Interviewer: A phenylalanine in one of the target's loops sits surrounded by side chains of our starting nanobody. The target is a hotdog fold thioesterase from an Actinomycetes bacterium.

Its sequence is: MSDEIKKTPRQEDGSFQLDPGHALAAFEWDVIDVEGADWAMEMEVTPKVINSSGALQGGLLATLIDMVAGTALLRGENAYKQTATSEMHVSYLEGARVGPVRALATIVRRGGRSAVVRVDVYDHGADDLHVATSMLTFAARR

The nanobody starts as: QVQLVESGGGLVQAEGSLRLSCLVSGDVKNVLSMGWYRQAPGKQREFVARIFSTGSTNYADSVRGRFTISKDNSKKTLYLQMGSLQPEDTAVYYCRLGSFGTYWGQGTQVTVSS

This is the structural model for those sequences.
Amino acid sequence: MSDEIKKTPRQEDGSFQLDPGHALAAFEWDVIDVEGADWAMEMEVTPKVINSSGALQGGLLATLIDMVAGTALLRGENAYKQTATSEMHVSYLEGARVGPVRALATIVRRGGRSAVVRVDVYDHGADDLHVATSMLTFAARR
Amino acid sequence: QVQLVESGGGLVQAEGSLRLSCLVSGDVKNVLSMGWYRQAPGKQREFVARIFSTGSTNYADSVRGRFTISKDNSKKTLYLQMGSLQPEDTAVYYCRLGSFGTYWGQGTQVTVSS
């Protein structure tokens, strides 16, 4: 038999990182501190995350937006215990081609069982070009 | 409980070298990055270097080419190899772990004399 039966890939021991098999493990992103934002993350624009035109793929940008917004609600004194995105509206304004992109969350409303978060995204490597603006609503529990 | 403990700081002559270590204890999931920051007296804490979960690295311009960040997953330890040290590198160096939040160590003093 010319083909070997392939074993399920061994997951790397992730003592300092995400499980290597997790889709998000390929992202090069981090939490950052930005004046004026309630929460912020940045993400490198690399060949692994661009579309055929060389810009950060829109779906992956939406993933960053959702992550920064949801994480913003789970931290701090008034953190919710659980959140789930109920709606996300993203307006893609420009292609993000240089990076790192910086996604800045502003909590618009902390309700008893819901929250509203605005996220704006800038291409820091391209003079903070405004590449996306978004509004998200969450179902939330305290 | 997650704890970060730095070691390896001390007094060194200009042009000397030091290796900082940061031991991570506790169960930390979803590590995005680990890094080093430093704070000189009277200044704000500033970025030095970081290593992402992918292994890719970033360096502040002031240390690029002189410092090397690395990690050893089996020892749960982050390293900063500092070479060609100058008096302006004198600071308290802090280990940081990014995991959809931030953990900081207590810091280790590095003093570079002329």

How is each design judged?

Designer: The structures and the effect of every change are computed, not measured. Each design is compared with the template, the best binder so far. Numbering runs sequentially along each chain, without an antibody scheme.

Interviewer: In CDR1, binder L32 rests against target W29 and D30. Is predicted binding worse or better with L to F at position 32?

Designer: Better, so F32 enters the template. It touches the same residues, and its broader ring probably covers this stretch of strand more fully.

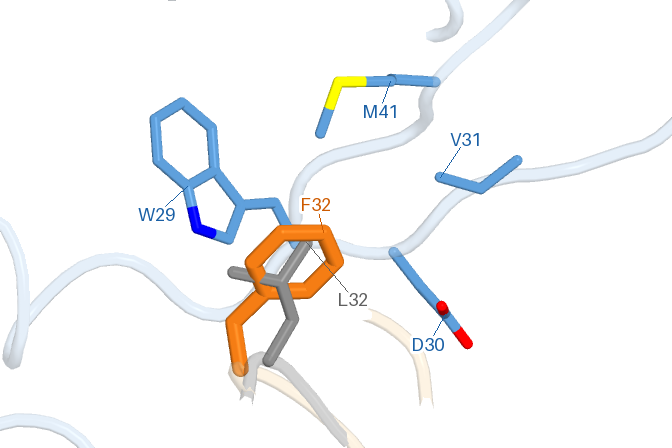
L to F at position 32, with the old side chain gray, the new one orange, and target W29, D30, V31 and M41 blue. Each close-up shows one of several predicted models, with close polar atoms joined by dashes; a bond that most other predictions lack is treated as absent in the text.

Interviewer: In CDR3, G98 grazes target D30, F100 lies against target M67, and T102 brushes target V31 and R75. With G to S at 98, F to Q at 100 and T to V at 102, which way would modelled binding move?

Designer: Upward, most likely, and all three are kept. S98 hydrogen-bonds to target D30, S98 and V102 meet target V31, and Q100 only skims the surface. Binder F32 now reaches target M67, and binder R50 settles against target D30. Closer contact along the strand may explain the gain, but no single change can take the credit.

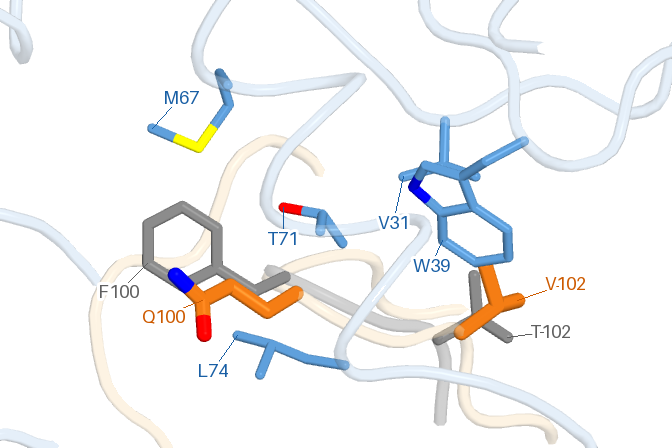
F to Q at 100 and T to V at 102, with target V31, W39, M67, T71 and L74.

Interviewer: The binder's own V31 touches that loop phenylalanine, target F16. How do you rate V to T at position 31?

Designer: Harmful, the prediction says. Threonine still touches F16 and adds a hydrogen bond to its backbone, but that may not repay the cost of taking a hydroxyl out of water.

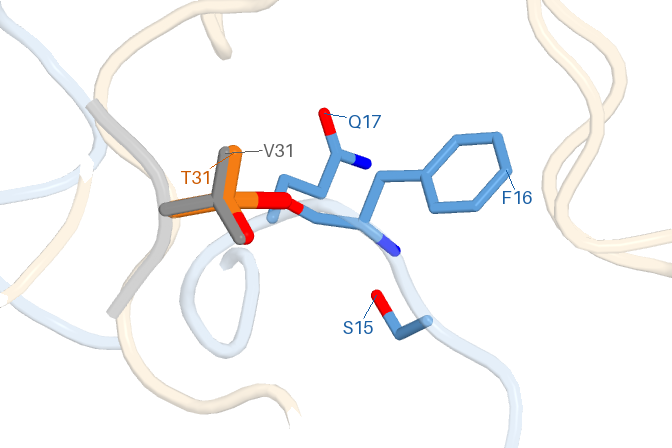
V to T at position 31, with target S15, F16 and Q17.

Interviewer: R50 in CDR2 forms salt bridges with target D30, E42 and E44. Is computed binding worse or better with R to K at position 50?

Designer: Worse. Lysine bridges to D30 and E42 but loses E44, although binder N58 picks up a hydrogen bond there. Arginine's broad charged head probably spans this acidic cluster better.

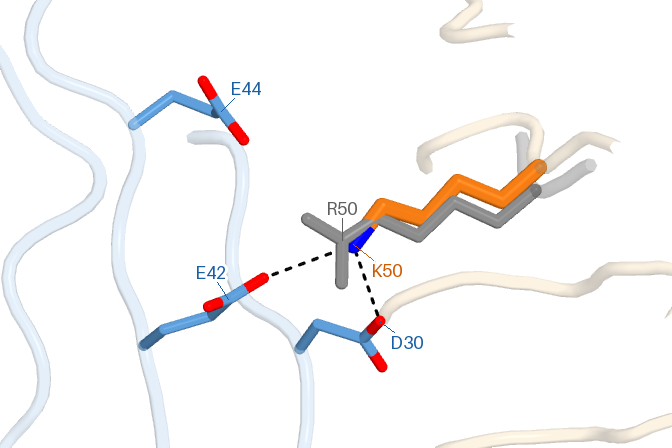
R to K at position 50, with target D30, E42 and E44.

Interviewer: R96 in CDR3 makes a salt bridge with target D30 and a hydrogen bond to the backbone of target V31. If the template acquires R to L at position 96, where does predicted binding go?

Designer: Sharply downward. Leucine finds no stable contact, and its uncharged hydrocarbon side chain can replace neither interaction, which likely explains the fall.

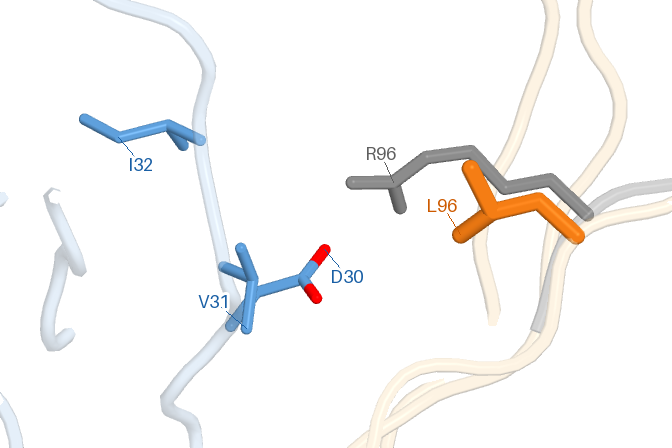
R to L at position 96, with target D30, V31 and I32.

Interviewer: S53 in CDR2 hydrogen-bonds to the backbone of target A25. Rate S to Y at position 53.

Designer: Predicted to be harmful. Tyrosine lies against target L18, P20 and A25, but the hydrogen bond goes, and binder F32 and S33 lose their packing against target M67 and D30, respectively. The bulky ring may nudge the binder out of place.

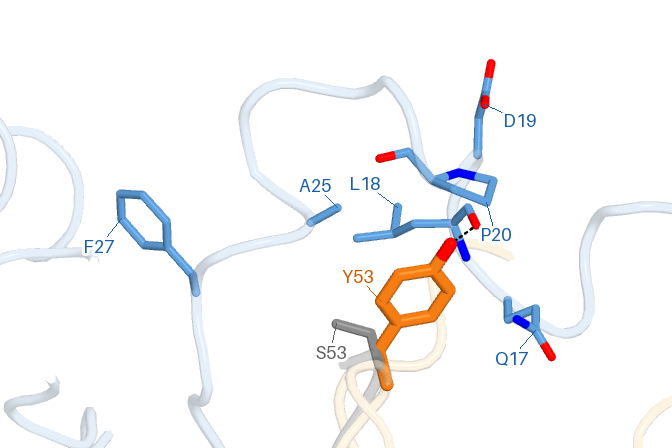
S to Y at position 53, with target L18, P20, A25 and their neighbours.

Interviewer: S33 in CDR1 touches target D30 and hydrogen-bonds to it. Is modelled binding worse or better with S to A at position 33?

Designer: Better, and A33 joins the template. Alanine keeps the contact without the hydrogen bond, so the contacts don't explain the gain. Perhaps D30, already served by binder R50, R96 and S98, has little use for another hydroxyl.

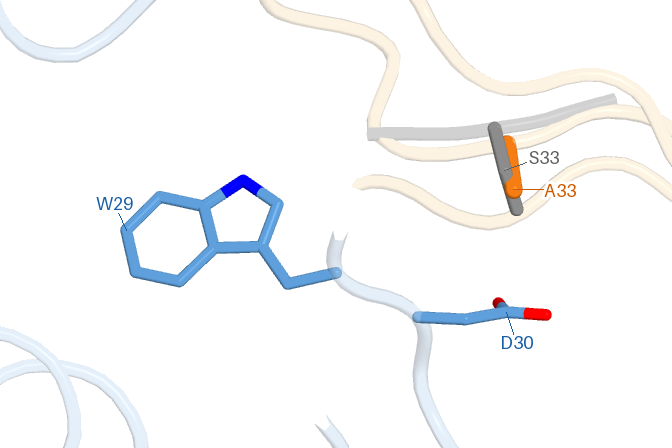
S to A at position 33, with target W29 and D30.

Interviewer: T54 in CDR2 sits against target A26 and E28, hydrogen-bonding to the latter. Which way would binding be expected to move with T to F at position 54?

Designer: Far downward. The ring merely brushes target A25 and K48, and CDR1 loses backbone hydrogen bonds with target F16. Phenylalanine cannot replace the bond to E28 and is probably too large here.

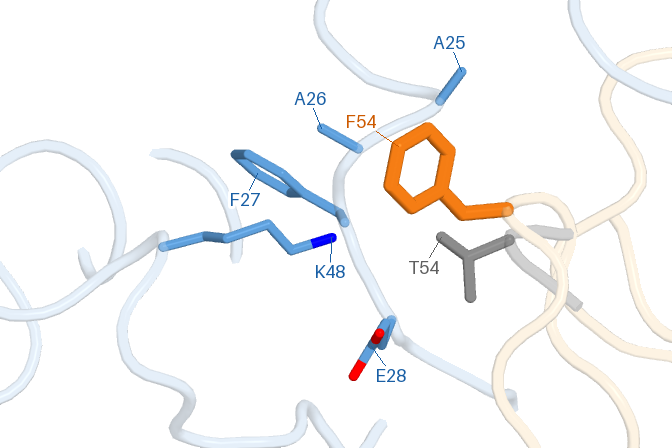
T to F at position 54, with target A25, A26, F27, E28 and K48.

Interviewer: N30 in CDR1 pairs its backbone with target S15 and F16 and touches target L18. In CDR3, R96 holds target D30 and V31, while L97 leans on target F16. Rate N to D at 30, R to S at 96 and L to D at 97 together.

Designer: Very harmful, by prediction, and the binder has no reliable placement. Removing an arginine and adding acids plausibly suits this acidic site poorly, though the blame can't be divided.

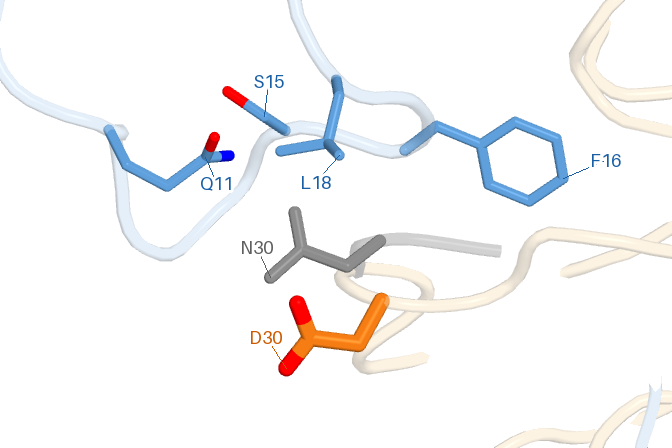
N to D at position 30, laid onto the template's pose, with target Q11, S15, F16 and L18.

Interviewer: Binder F32 now nestles among target W29, V31, M41 and M67. Is predicted binding worse or better with F to V at position 32?

Designer: Much worse. Valine reaches only W29, and binder N30, V31 and L97 lose interactions with target F16. It seems too short to fill this hydrophobic patch.

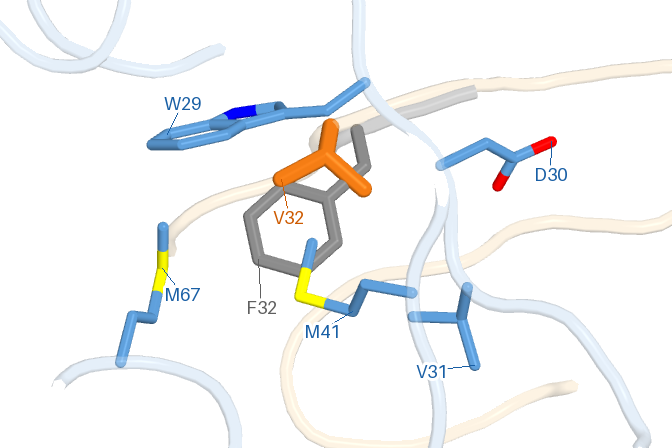
F to V at position 32, with target W29, D30, V31, M41 and M67.

Interviewer: Return to binder R96 and its bonds to target D30 and V31. Supposing R to Q at position 96, where would computed binding head?

Designer: Steeply downward, with no dependable pose. Glutamine is polar but shorter and neutral. Taken with leucine, it suggests that this position needs arginine's charge and reach.

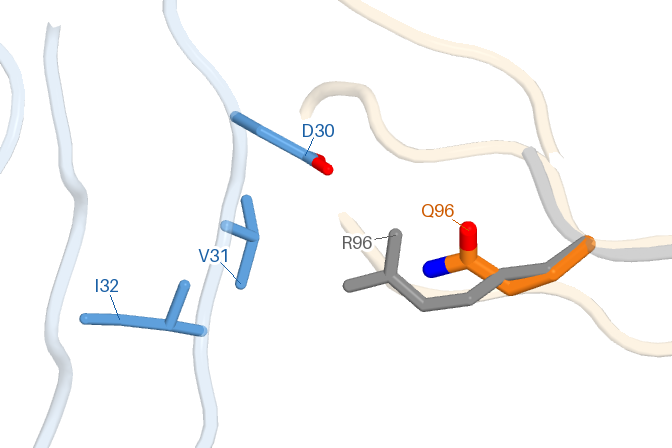
R to Q at position 96, laid onto the template's pose, with target D30, V31 and I32.

Interviewer: Binder N30 pairs with the target's F16 loop, R50 bridges the acidic cluster, and S56 in CDR2 hydrogen-bonds to target E28. How do N to Q at 30, R to N at 50 and S to R at 56 rate?

Designer: As very harmful in the prediction, which cannot place the binder with confidence. Losing R50's salt bridges is a reasonable suspect, but either other change could contribute.

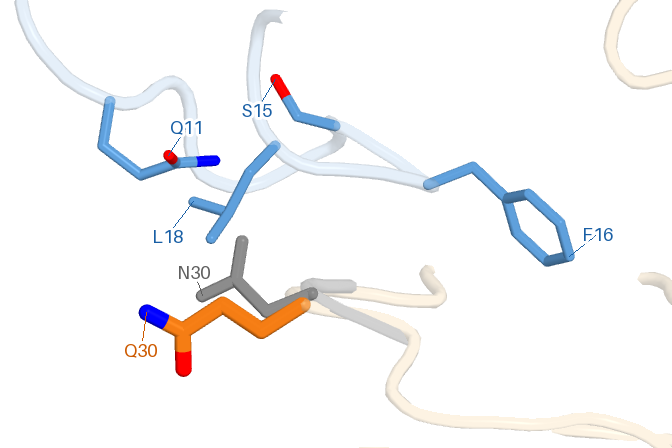
N to Q at position 30, laid onto the template's pose, with target Q11, S15, F16 and L18.

Interviewer: Binder A33 touches target D30, T54 meets target A26 and E28, and S98 engages target D30 and V31. Is modelled binding worse or better with A to S at 33, T to S at 54 and S to G at 98?

Designer: Far worse. S33 regains its hydrogen bond to D30, S54 holds E28 but not A26, and G98 hardly reaches D30. Contacts around the target's F16 loop rearrange, and binder F32 leaves target M67. Undoing the helpful alanine probably accounts for part of the loss, and thinner packing may add to it.

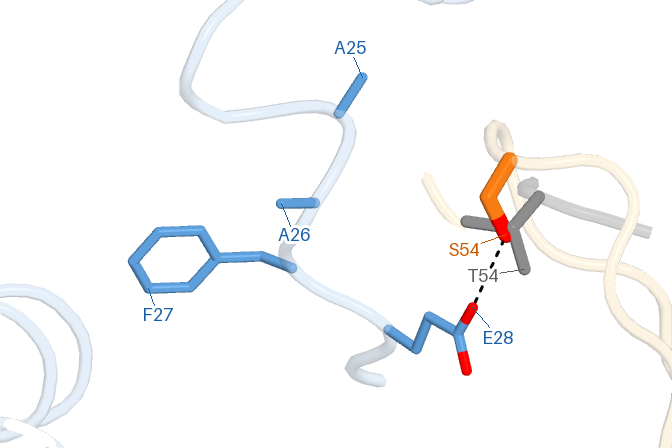
T to S at position 54, with target A25, A26, F27 and E28.

Interviewer: Take binder F32 again, against target W29, V31, M41 and M67. With F to L at position 32, which way does predicted binding move?

Designer: Downward, most likely. Leucine retains only W29. It costs less than valine, consistent with a patch that rewards a larger hydrophobic side chain.

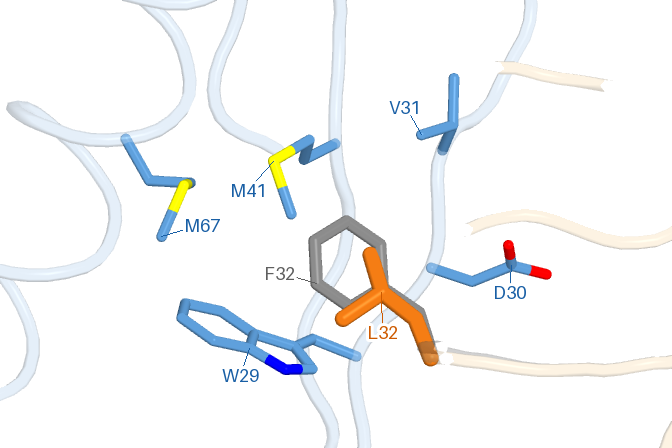
F to L at position 32, with target W29, D30, V31, M41 and M67.

Interviewer: F52 in CDR2 lies across target E28, W29 and E44. Rate F to L at position 52.

Designer: Predicted to be very harmful. Leucine makes no lasting contact, the binder shifts, and its V24 and N30 lose contacts with the target's F16 loop. The flat ring may help set the binder's orientation.

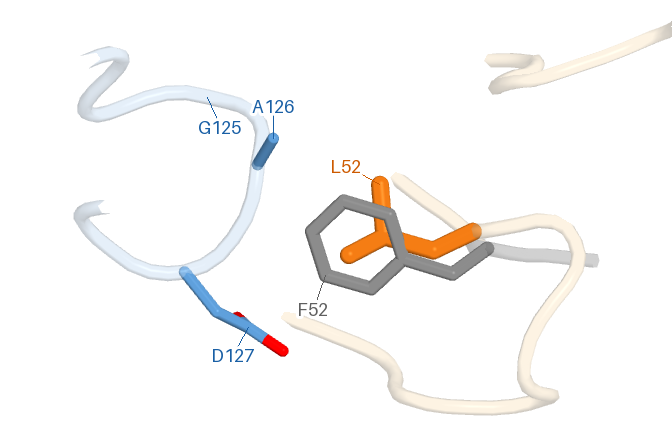
F to L at position 52, with the old binder laid onto the new pose beside target G125, A126 and D127.

Interviewer: For that same ring on target E28, W29 and E44, is computed binding worse or better with F to I at position 52?

Designer: Much worse, and no trustworthy pose emerges. Both replacements are hydrophobic, so the ring's size and shape appear to be what matters.

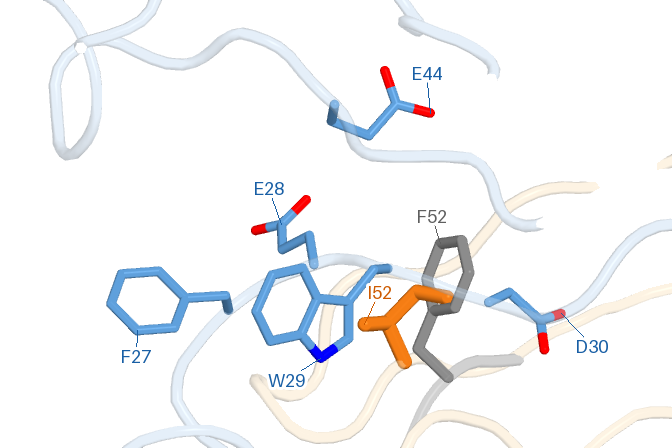
F to I at position 52, with target F27, E28, W29, D30 and E44.

Interviewer: Binder V31 touches target F16 and pairs with its backbone, F32 fills the hydrophobic patch, and Q100 skims the area around target T71 and R75. Where would V to I at 31, F to L at 32 and Q to N at 100 send predicted binding?

Designer: Downward. I31 touches F16 without the backbone pairing, and binder V28, N30 and L97 lose interactions there too. L32 meets only target W29 and D30, while N100 gains a backbone hydrogen bond with target R75. Leucine at 32 is unfavorable alone, so the other changes' effects remain unclear.

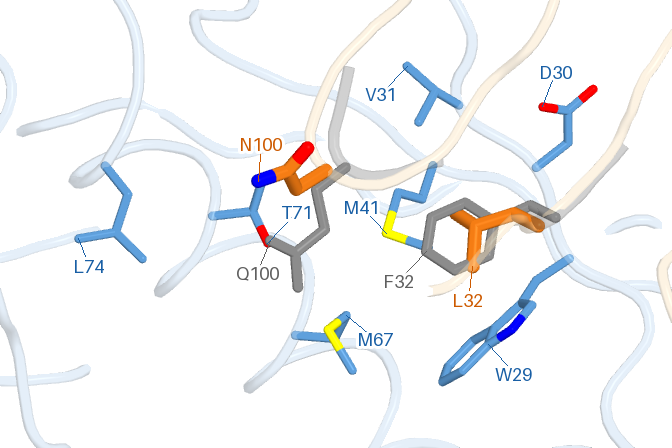
F to L at 32 and Q to N at 100, with target W29, D30, V31, M41, M67, T71 and L74.

Interviewer: Which design comes out best overall?

Designer: The one carrying L to F at 32, S to A at 33, G to S at 98, F to Q at 100 and T to V at 102. Its predicted binding is far better than the starting design's, and its interface is modelled with confidence.

Its sequence is: QVQLVESGGGLVQAEGSLRLSCLVSGDVKNVFAMGWYRQAPGKQREFVARIFSTGSTNYADSVRGRFTISKDNSKKTLYLQMGSLQPEDTAVYYCRLSSQGVYWGQGTQVTVSS

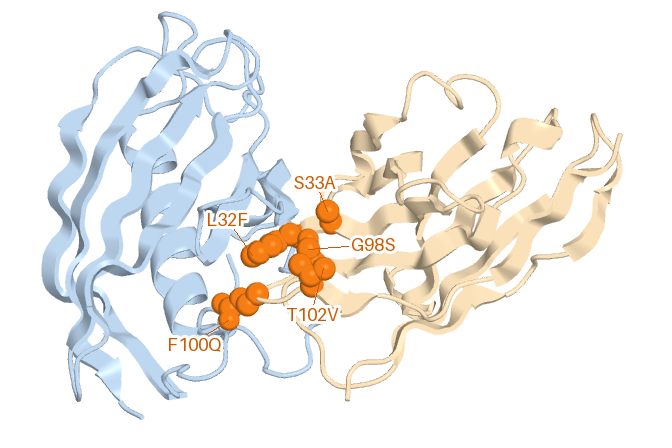
The whole final complex, with the target pale blue, the binder pale orange, and side chains that differ from the start as orange spheres.

Interviewer: So what does this target want from a binder?

Designer: The predictions favor arginines at binder positions 50 and 96, both converging on target D30, with R50 also reaching target E42 and E44. They favor phenylalanine at 32, against target W29, V31, M41 and M67, and at 52, across target E28, W29 and E44.

Around these, they prefer small binder side chains: alanine at 33, serine at 53, and threonine at 54 for hydrogen bonding to target E28. Binder S98, Q100 and V102 are supported as a group. Target F16 sits best among the binder's nonpolar V24, V28, V31, M34 and L97, its backbone paired with CDR1.

The predictions argue against replacing either arginine, trading either ring for an aliphatic side chain, adding a hydroxyl at 31, or putting bulky rings at 53 or 54.